Client: The target is an ethanolamine utilization protein from Robinsoniella, possibly one domain of it: MDEKVLIEEVIRELKRKIGQDCMRNAAGRSAMVLGVLPEGEEKALKAAYQIIPFSEAESCDIYVLAQMPIKLMADLVLGIPSEPQAACILRALLEGKRVYLLESGLEYRRYKETAYKTLYHLYQEYEAAVQRFGIELISYTSEIAKENRIQPRPETEDYVDLSGLRLLRESDLIKVRGTGSITILLGQNTIITPLARDYISNHNMAVIRN

The starting antibody Fv, numbered sequentially along each chain, is: VH: QVQLQESGPGLVKPSETLSLTCTVSGFSNNYQAIHWVRQAPGKGLEWLGVINTLGSSNYNTPFTSRLTISVDTSKNQFSLKLSSVTAADTAVYYCARNVLFTLEHWGQGTLVTVSS VL: EIVLTQSPDFQSVTPKEKVTITCRASQSVKDNLHWYQQKPDQSPKLLIKHASTLQSGIPSRFSGSGSGTDFTLTINSLEAEDAATYYCQQRYSFLPTFGQGTKLEIK

This is the structural model for those sequences.
Amino acid sequence: MDEKVLIEEVIRELKRKIGQDCMRNAAGRSAMVLGVLPEGEEKALKAAYQIIPFSEAESCDIYVLAQMPIKLMADLVLGIPSEPQAACILRALLEGKRVYLLESGLEYRRYKETAYKTLYHLYQEYEAAVQRFGIELISYTSEIAKENRIQPRPETEDYVDLSGLRLLRESDLIKVRGTGSITILLGQNTIITPLARDYISNHNMAVIRN
Amino acid sequence: QVQLQESGPGLVKPSETLSLTCTVSGFSNNYQAIHWVRQAPGKGLEWLGVINTLGSSNYNTPFTSRLTISVDTSKNQFSLKLSSVTAADTAVYYCARNVLFTLEHWGQGTLVTVSS
Amino acid sequence: EIVLTQSPDFQSVTPKEKVTITCRASQSVKDNLHWYQQKPDQSPKLLIKHASTLQSGIPSRFSGSGSGTDFTLTINSLEAEDAATYYCQQRYSFLPTFGQGTKLEIK
């Protein structure tokens, strides 16, 4: 078996097992995390983004709020940058950046059974208001792991598009011309005949499946 | 700049063959795939089939007996023929270029009306 | 065949509100779900690829989420120019399918 084909198969399997497609993301996208992510959530986010700790001086492609304390929520609703986190998020929203909030981070919800109802309702309205400002409520960071990839542009379009085939035969591959490594694009469920698989191996071709 | 342009007759009589051409330009990759999608007036998008530059194709199941998609690589032209048309085949026909696994570039579409 | 069911079929929305459109697949398509926008008398335009990746040149008010069978397209602050029909598409199988479409109108 061709070493390159085996290596690509191993890489593809690792990506599937840990949910990482970030190796094909050409943009190197960054995410700023405000607060402390629950256990396991950081790993899912790292699959697609370089995580930058909160910093007043840094700018990132996306922002993730692990917690939304009552004070921060009120500041955001009123548009008041009273503390560095509020200023950061308001700037991100004004710049059209993607801002996410973990639902588990909503502090006011811990008081659902104890708060006076009219006060609790006020915070429900605040939650709706921050969403109208563009903050997206999510349950898990895996929902954003593939979010807003600055497109993996096909910078050179250096692949042979066979993604429509139900069956890949050796005869399909023999027609391909090129120098260096050849990458072929196949559908998730394309069947590769034994002869085509041998041809791929013998010619050091790389395979990308959907 | 990638460009796709559909061309063909706007009116086809019932039982005859609908024939369209998609001309593709503005790219350097010689190994691409072109999809055909149609849309009946007021209706949704219907995928018809795909062909790659090497001439291999795949068709949507209802069309396997009537549809032929072909390519002339010297002209970067992709052709669609749909035989035995009826009024149900009246639609806007689009060609679209696949990039990785999405239809990133679309032609402007051409309306084909099937009428007596 | 993988059937994609969108919800709602139609929605009339006030400008600047958040709009959510869902797409449910009849079986898992992993992240191979893409969103297109089609304005009247125009070709479809790719918005979101692989469930959540914003296409170049698309305003940041658009976003996508989901995996497996349940997917969401979100418009955070609707603009008048967003009045269009939105389609999801799966590319998991060799037989691509589209959802039936969701038409957004401005109140």

Where do they meet?

Consultant: Mostly on target loops. VH covers a stretch from E157 to R177, VL meets R166, Q188 and N189, and both reach N210. All structures and binding effects here are computed, not measured.

Client: Does the first step, VH N29S, damage the interface?

Consultant: No, predicted binding holds. In CDR-H1, asparagine hydrogen-bonds to the target backbone at E157 and Y159, while serine only grazes E157 in a shifted pose. Those bonds seem dispensable here. The start remains the running best.

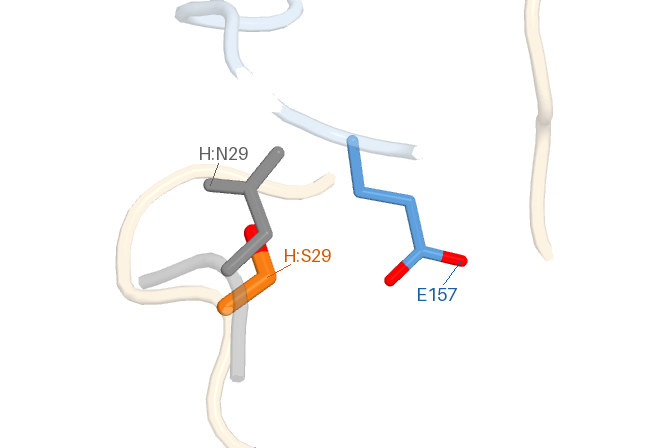
VH N29S near target E157, with the old side chain gray, the new one orange and target residues blue. These views use one predicted model apiece and draw its polar contacts as dashes; the description keeps to bonds found in a majority of the models.

Client: Is VL N32T an improvement or a regression?

Consultant: Neither; it is predicted to perform on par and is not kept. Both CDR-L1 residues rest against target N210. The pose shifts and VL D31 gains a salt bridge to target R149, without evident net benefit.

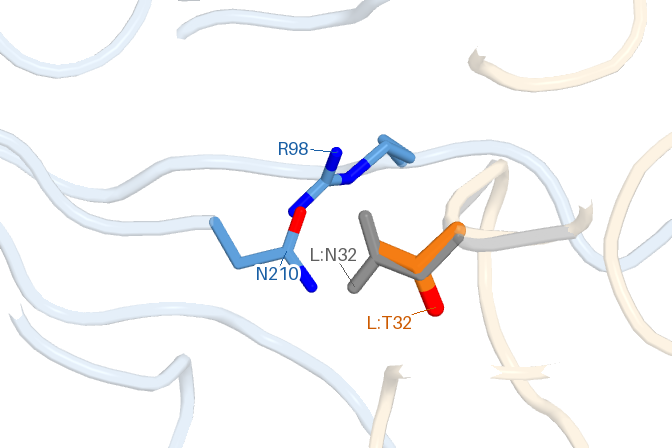
VL N32T with target R98 and N210.

Client: Should VH N58D bind worse than the running best?

Consultant: No, it is expected to bind better, and it carries forward. This CDR-H2 position trades a hydrogen bond to the target's G164 backbone for packing and a salt bridge with R166. The pose moves, but charge pairing plausibly explains the gain.

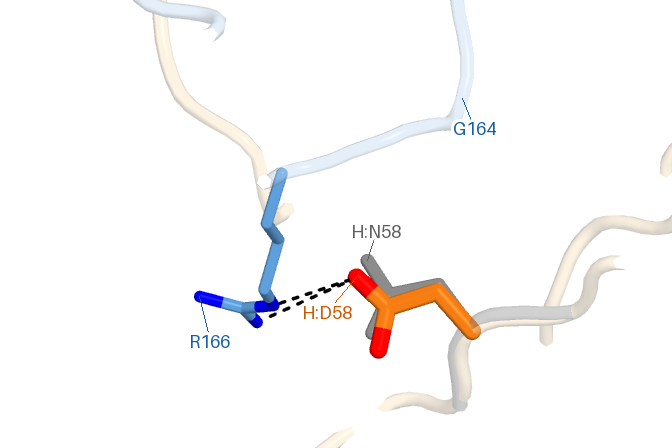
VH N58D with target G164 and R166.

Client: Where does VH E104K stand against the running best?

Consultant: Ahead in the predictions, so it stays. The CDR-H3 glutamate has no steady contact, and lysine only brushes target E157 as the pose shifts. Replacing a negative charge near an acidic loop may be what helps.

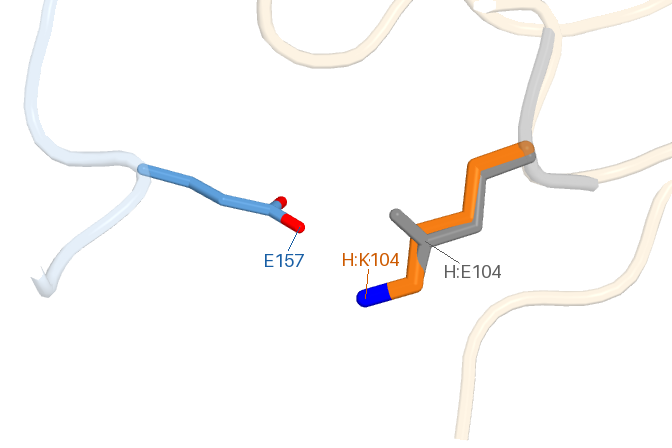
VH E104K near target E157.

Client: Should VH F101V count as a gain-of-binding substitution?

Consultant: No, it loses predicted binding. The CDR-H3 ring lies against target S163, L185, L186, R209 and N210. Valine keeps only N210, probably being too small, and VL R91 loses its backbone hydrogen bond to that residue.

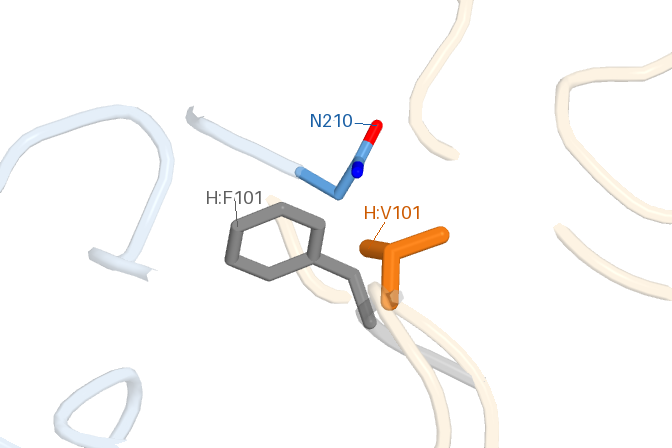
VH F101V beside target N210.

Client: Judge VL F94Y: does binding drop?

Consultant: Yes, modelled binding drops. In CDR-L3, phenylalanine contacts target L165, R166, N189 and T190, while tyrosine retains only R166. The added hydroxyl may fit poorly, outweighing contacts gained by VH V50 and S56.

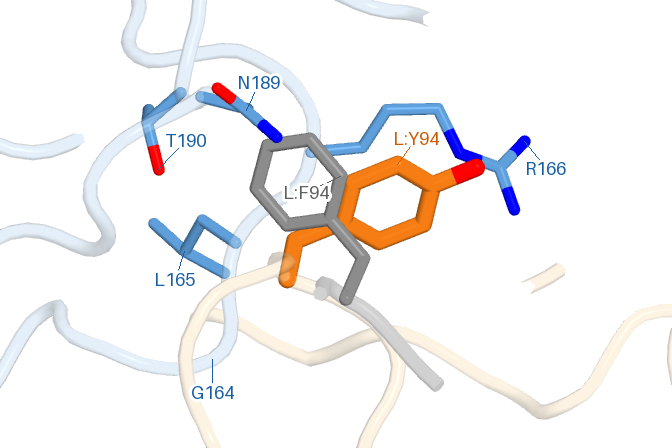
VL F94Y among target L165, R166, N189 and T190.

Client: Does VH S56R harm the interface?

Consultant: No, it is predicted to benefit binding and joins the running best. The CDR-H2 serine hardly reaches target L165 and D172. Arginine packs against L165, hydrogen-bonds to the L167 backbone and forms a salt bridge with D172, apparently outweighing repulsion from target R169.

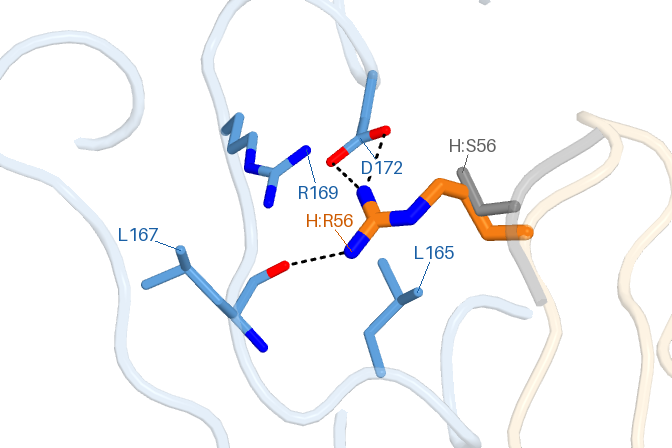
VH S56R with target L165, L167, R169 and D172.

Client: Is VH D58E a step forward or back?

Consultant: Back, by prediction. Both acids pair with target R166, and glutamate even adds packing there, so the contacts do not explain the loss.

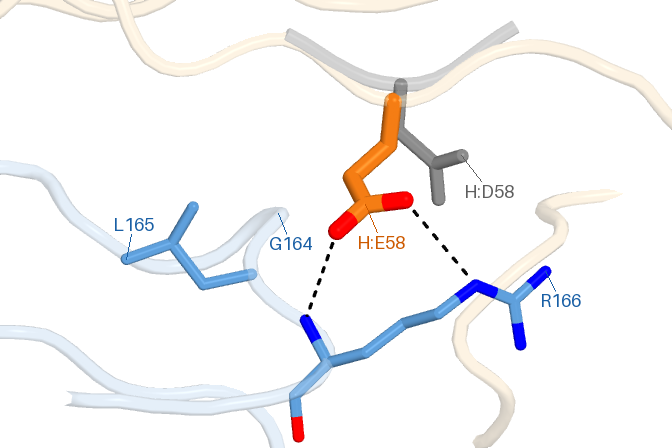
VH D58E with target G164, L165 and R166.

Client: Should we expect weaker binding from VH N98V?

Consultant: Yes, far weaker in the predictions. The CDR-H3 asparagine hydrogen-bonds to target D161 and S163. Valine's side chain cannot, and merely skims Y159 and D161 in a shifted pose. Losing those bonds is the likely cost.

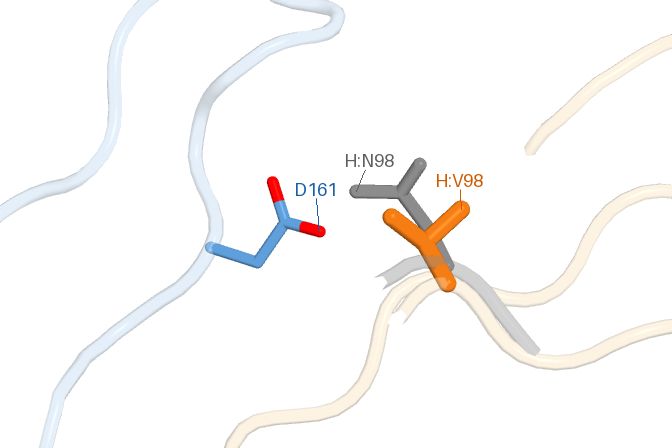
VH N98V beside target D161.

Client: Where does VH H105Q rank?

Consultant: Behind the running best in computed binding. The CDR-H3 histidine lightly touches target E157, and glutamine has no steady partner. So faint a contact leaves the cause unclear.

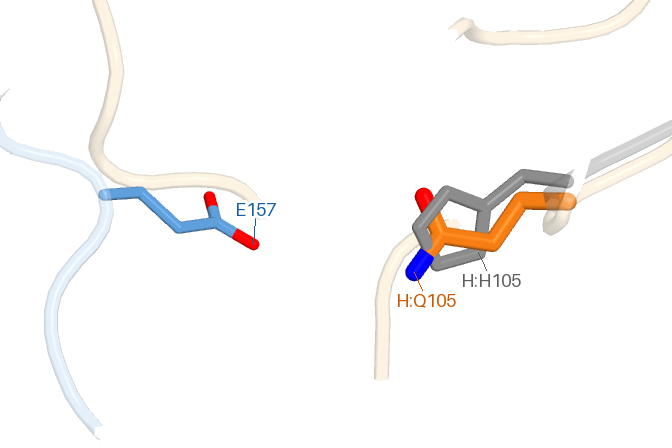
VH H105Q near target E157.

Client: Does VH F101I gain binding?

Consultant: No, a loss is predicted. Phenylalanine now spans target I150, S163, L185, L186, G187 and N210, whereas isoleucine, like valine, reaches only N210. Hydrophobicity alone seems insufficient without the broad ring.

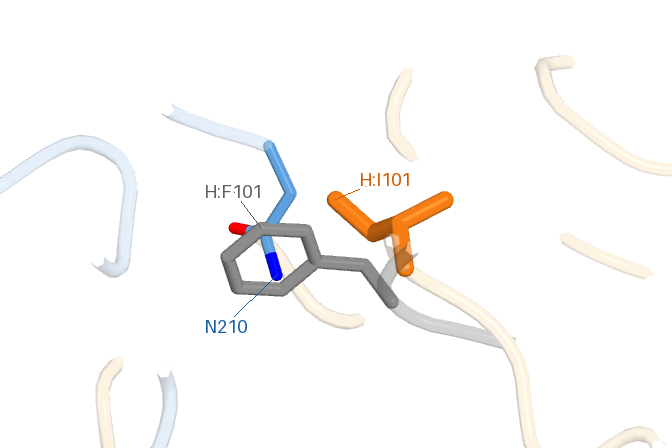
VH F101I beside target N210.

Client: Does binding fall with VH Y31R?

Consultant: Yes, predicted binding falls steeply. The CDR-H1 tyrosine packs against target V160 and V176 and hydrogen-bonds to the R177 backbone. Arginine exchanges these for a salt bridge with D158, keeping the backbone bond to D161. The pose shifts, and VH N29 and R56 lose hydrogen bonds too, suggesting that tyrosine anchors the region.

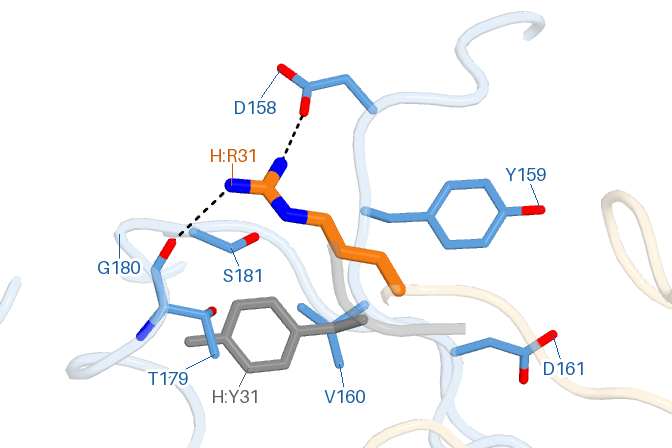
VH Y31R with target D158, Y159, V160 and D161.

Client: Does VH K104E damage the interface?

Consultant: Yes, predicted binding suffers badly. In the running best, lysine packs against target E155 and forms a salt bridge with it. Restoring glutamate may bring repulsion, but the resulting pose is too uncertain to interpret.

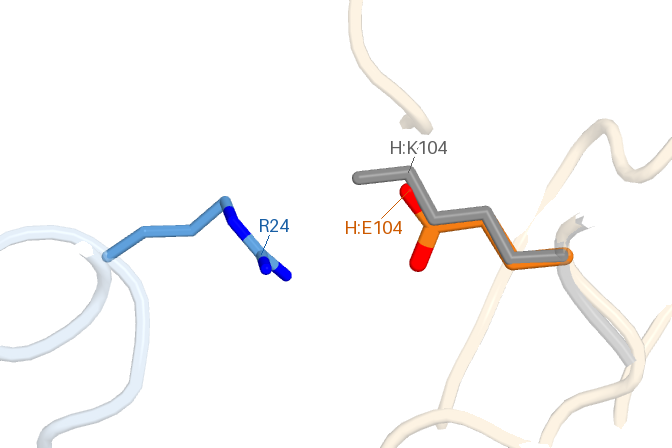
VH K104E with target R24.

Client: Is VH A33L an improvement or a regression?

Consultant: A predicted regression. The CDR-H1 alanine sits against target D161. Leucine also reaches G164, but VH Y31 loses its backbone bond to target D161, and VH N98 its bond to target S163. The bulk probably crowds these neighbours.

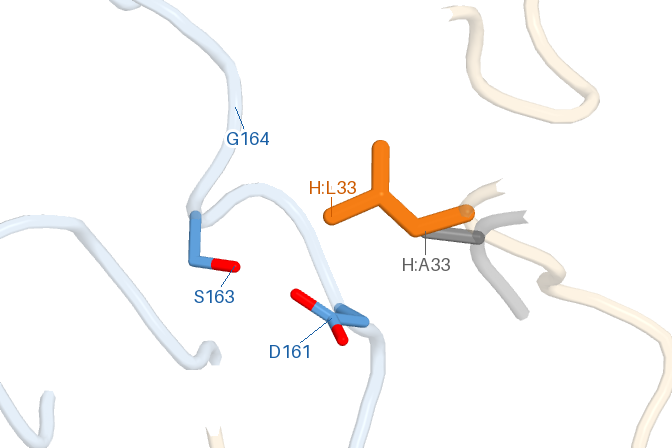
VH A33L with target D161, S163 and G164.

Client: Should VL D31G bind worse than the running best?

Consultant: Yes, worse binding is expected. Glycine removes the CDR-L1 salt bridge to target R149 and makes no steady contact. The pose shifts and VL K30 loses its bridge to target D61, so both losses may contribute.

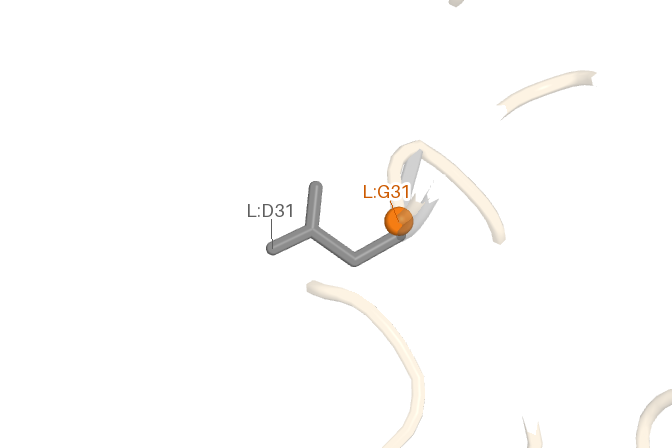
VL D31G, with no target residue close enough to draw.

Client: Which design is best overall?

Consultant: The one carrying VH N58D/E104K/S56R: VH: QVQLQESGPGLVKPSETLSLTCTVSGFSNNYQAIHWVRQAPGKGLEWLGVINTLGRSDYNTPFTSRLTISVDTSKNQFSLKLSSVTAADTAVYYCARNVLFTLKHWGQGTLVTVSS VL: EIVLTQSPDFQSVTPKEKVTITCRASQSVKDNLHWYQQKPDQSPKLLIKHASTLQSGIPSRFSGSGSGTDFTLTINSLEAEDAATYYCQQRYSFLPTFGQGTKLEIK

It is predicted to bind far better than the start, with moderate confidence in its interface.

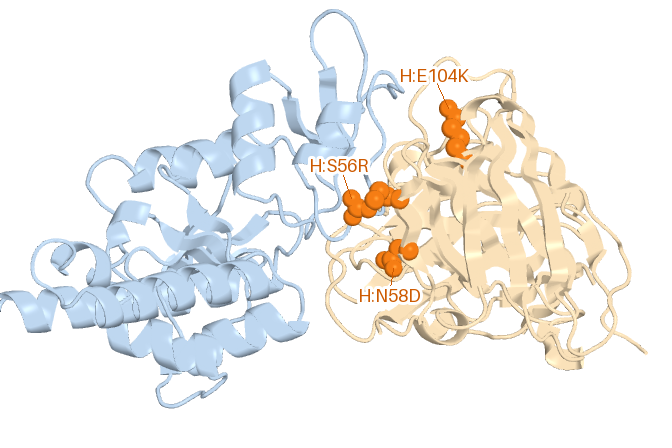
The final complex, with the target pale blue, the binder pale orange and side chains that differ from the start as orange spheres.

Client: What does this target want from a binder?

Consultant: The predictions favor matched charges: VH R56 for target D172, VH D58 for target R166, VH K104 for the acidic loop around target E155, and VL D31 for target R149. They also favor aromatic packing from VH Y31, VH F101 and VL F94. Beside target D161 and S163, they prefer a hydrogen-bonding asparagine at VH 98 and a small alanine at VH 33, and histidine fares better than glutamine at VH 105. VH 29 and VL 32 each tolerate the small polar replacement tried.

The predictions argue against replacing the VH rings, adding a hydroxyl at VL 94, enlarging VH 33, making VH 98 nonpolar, lengthening the acid at VH 58, removing the one at VL 31 or placing one at VH 104.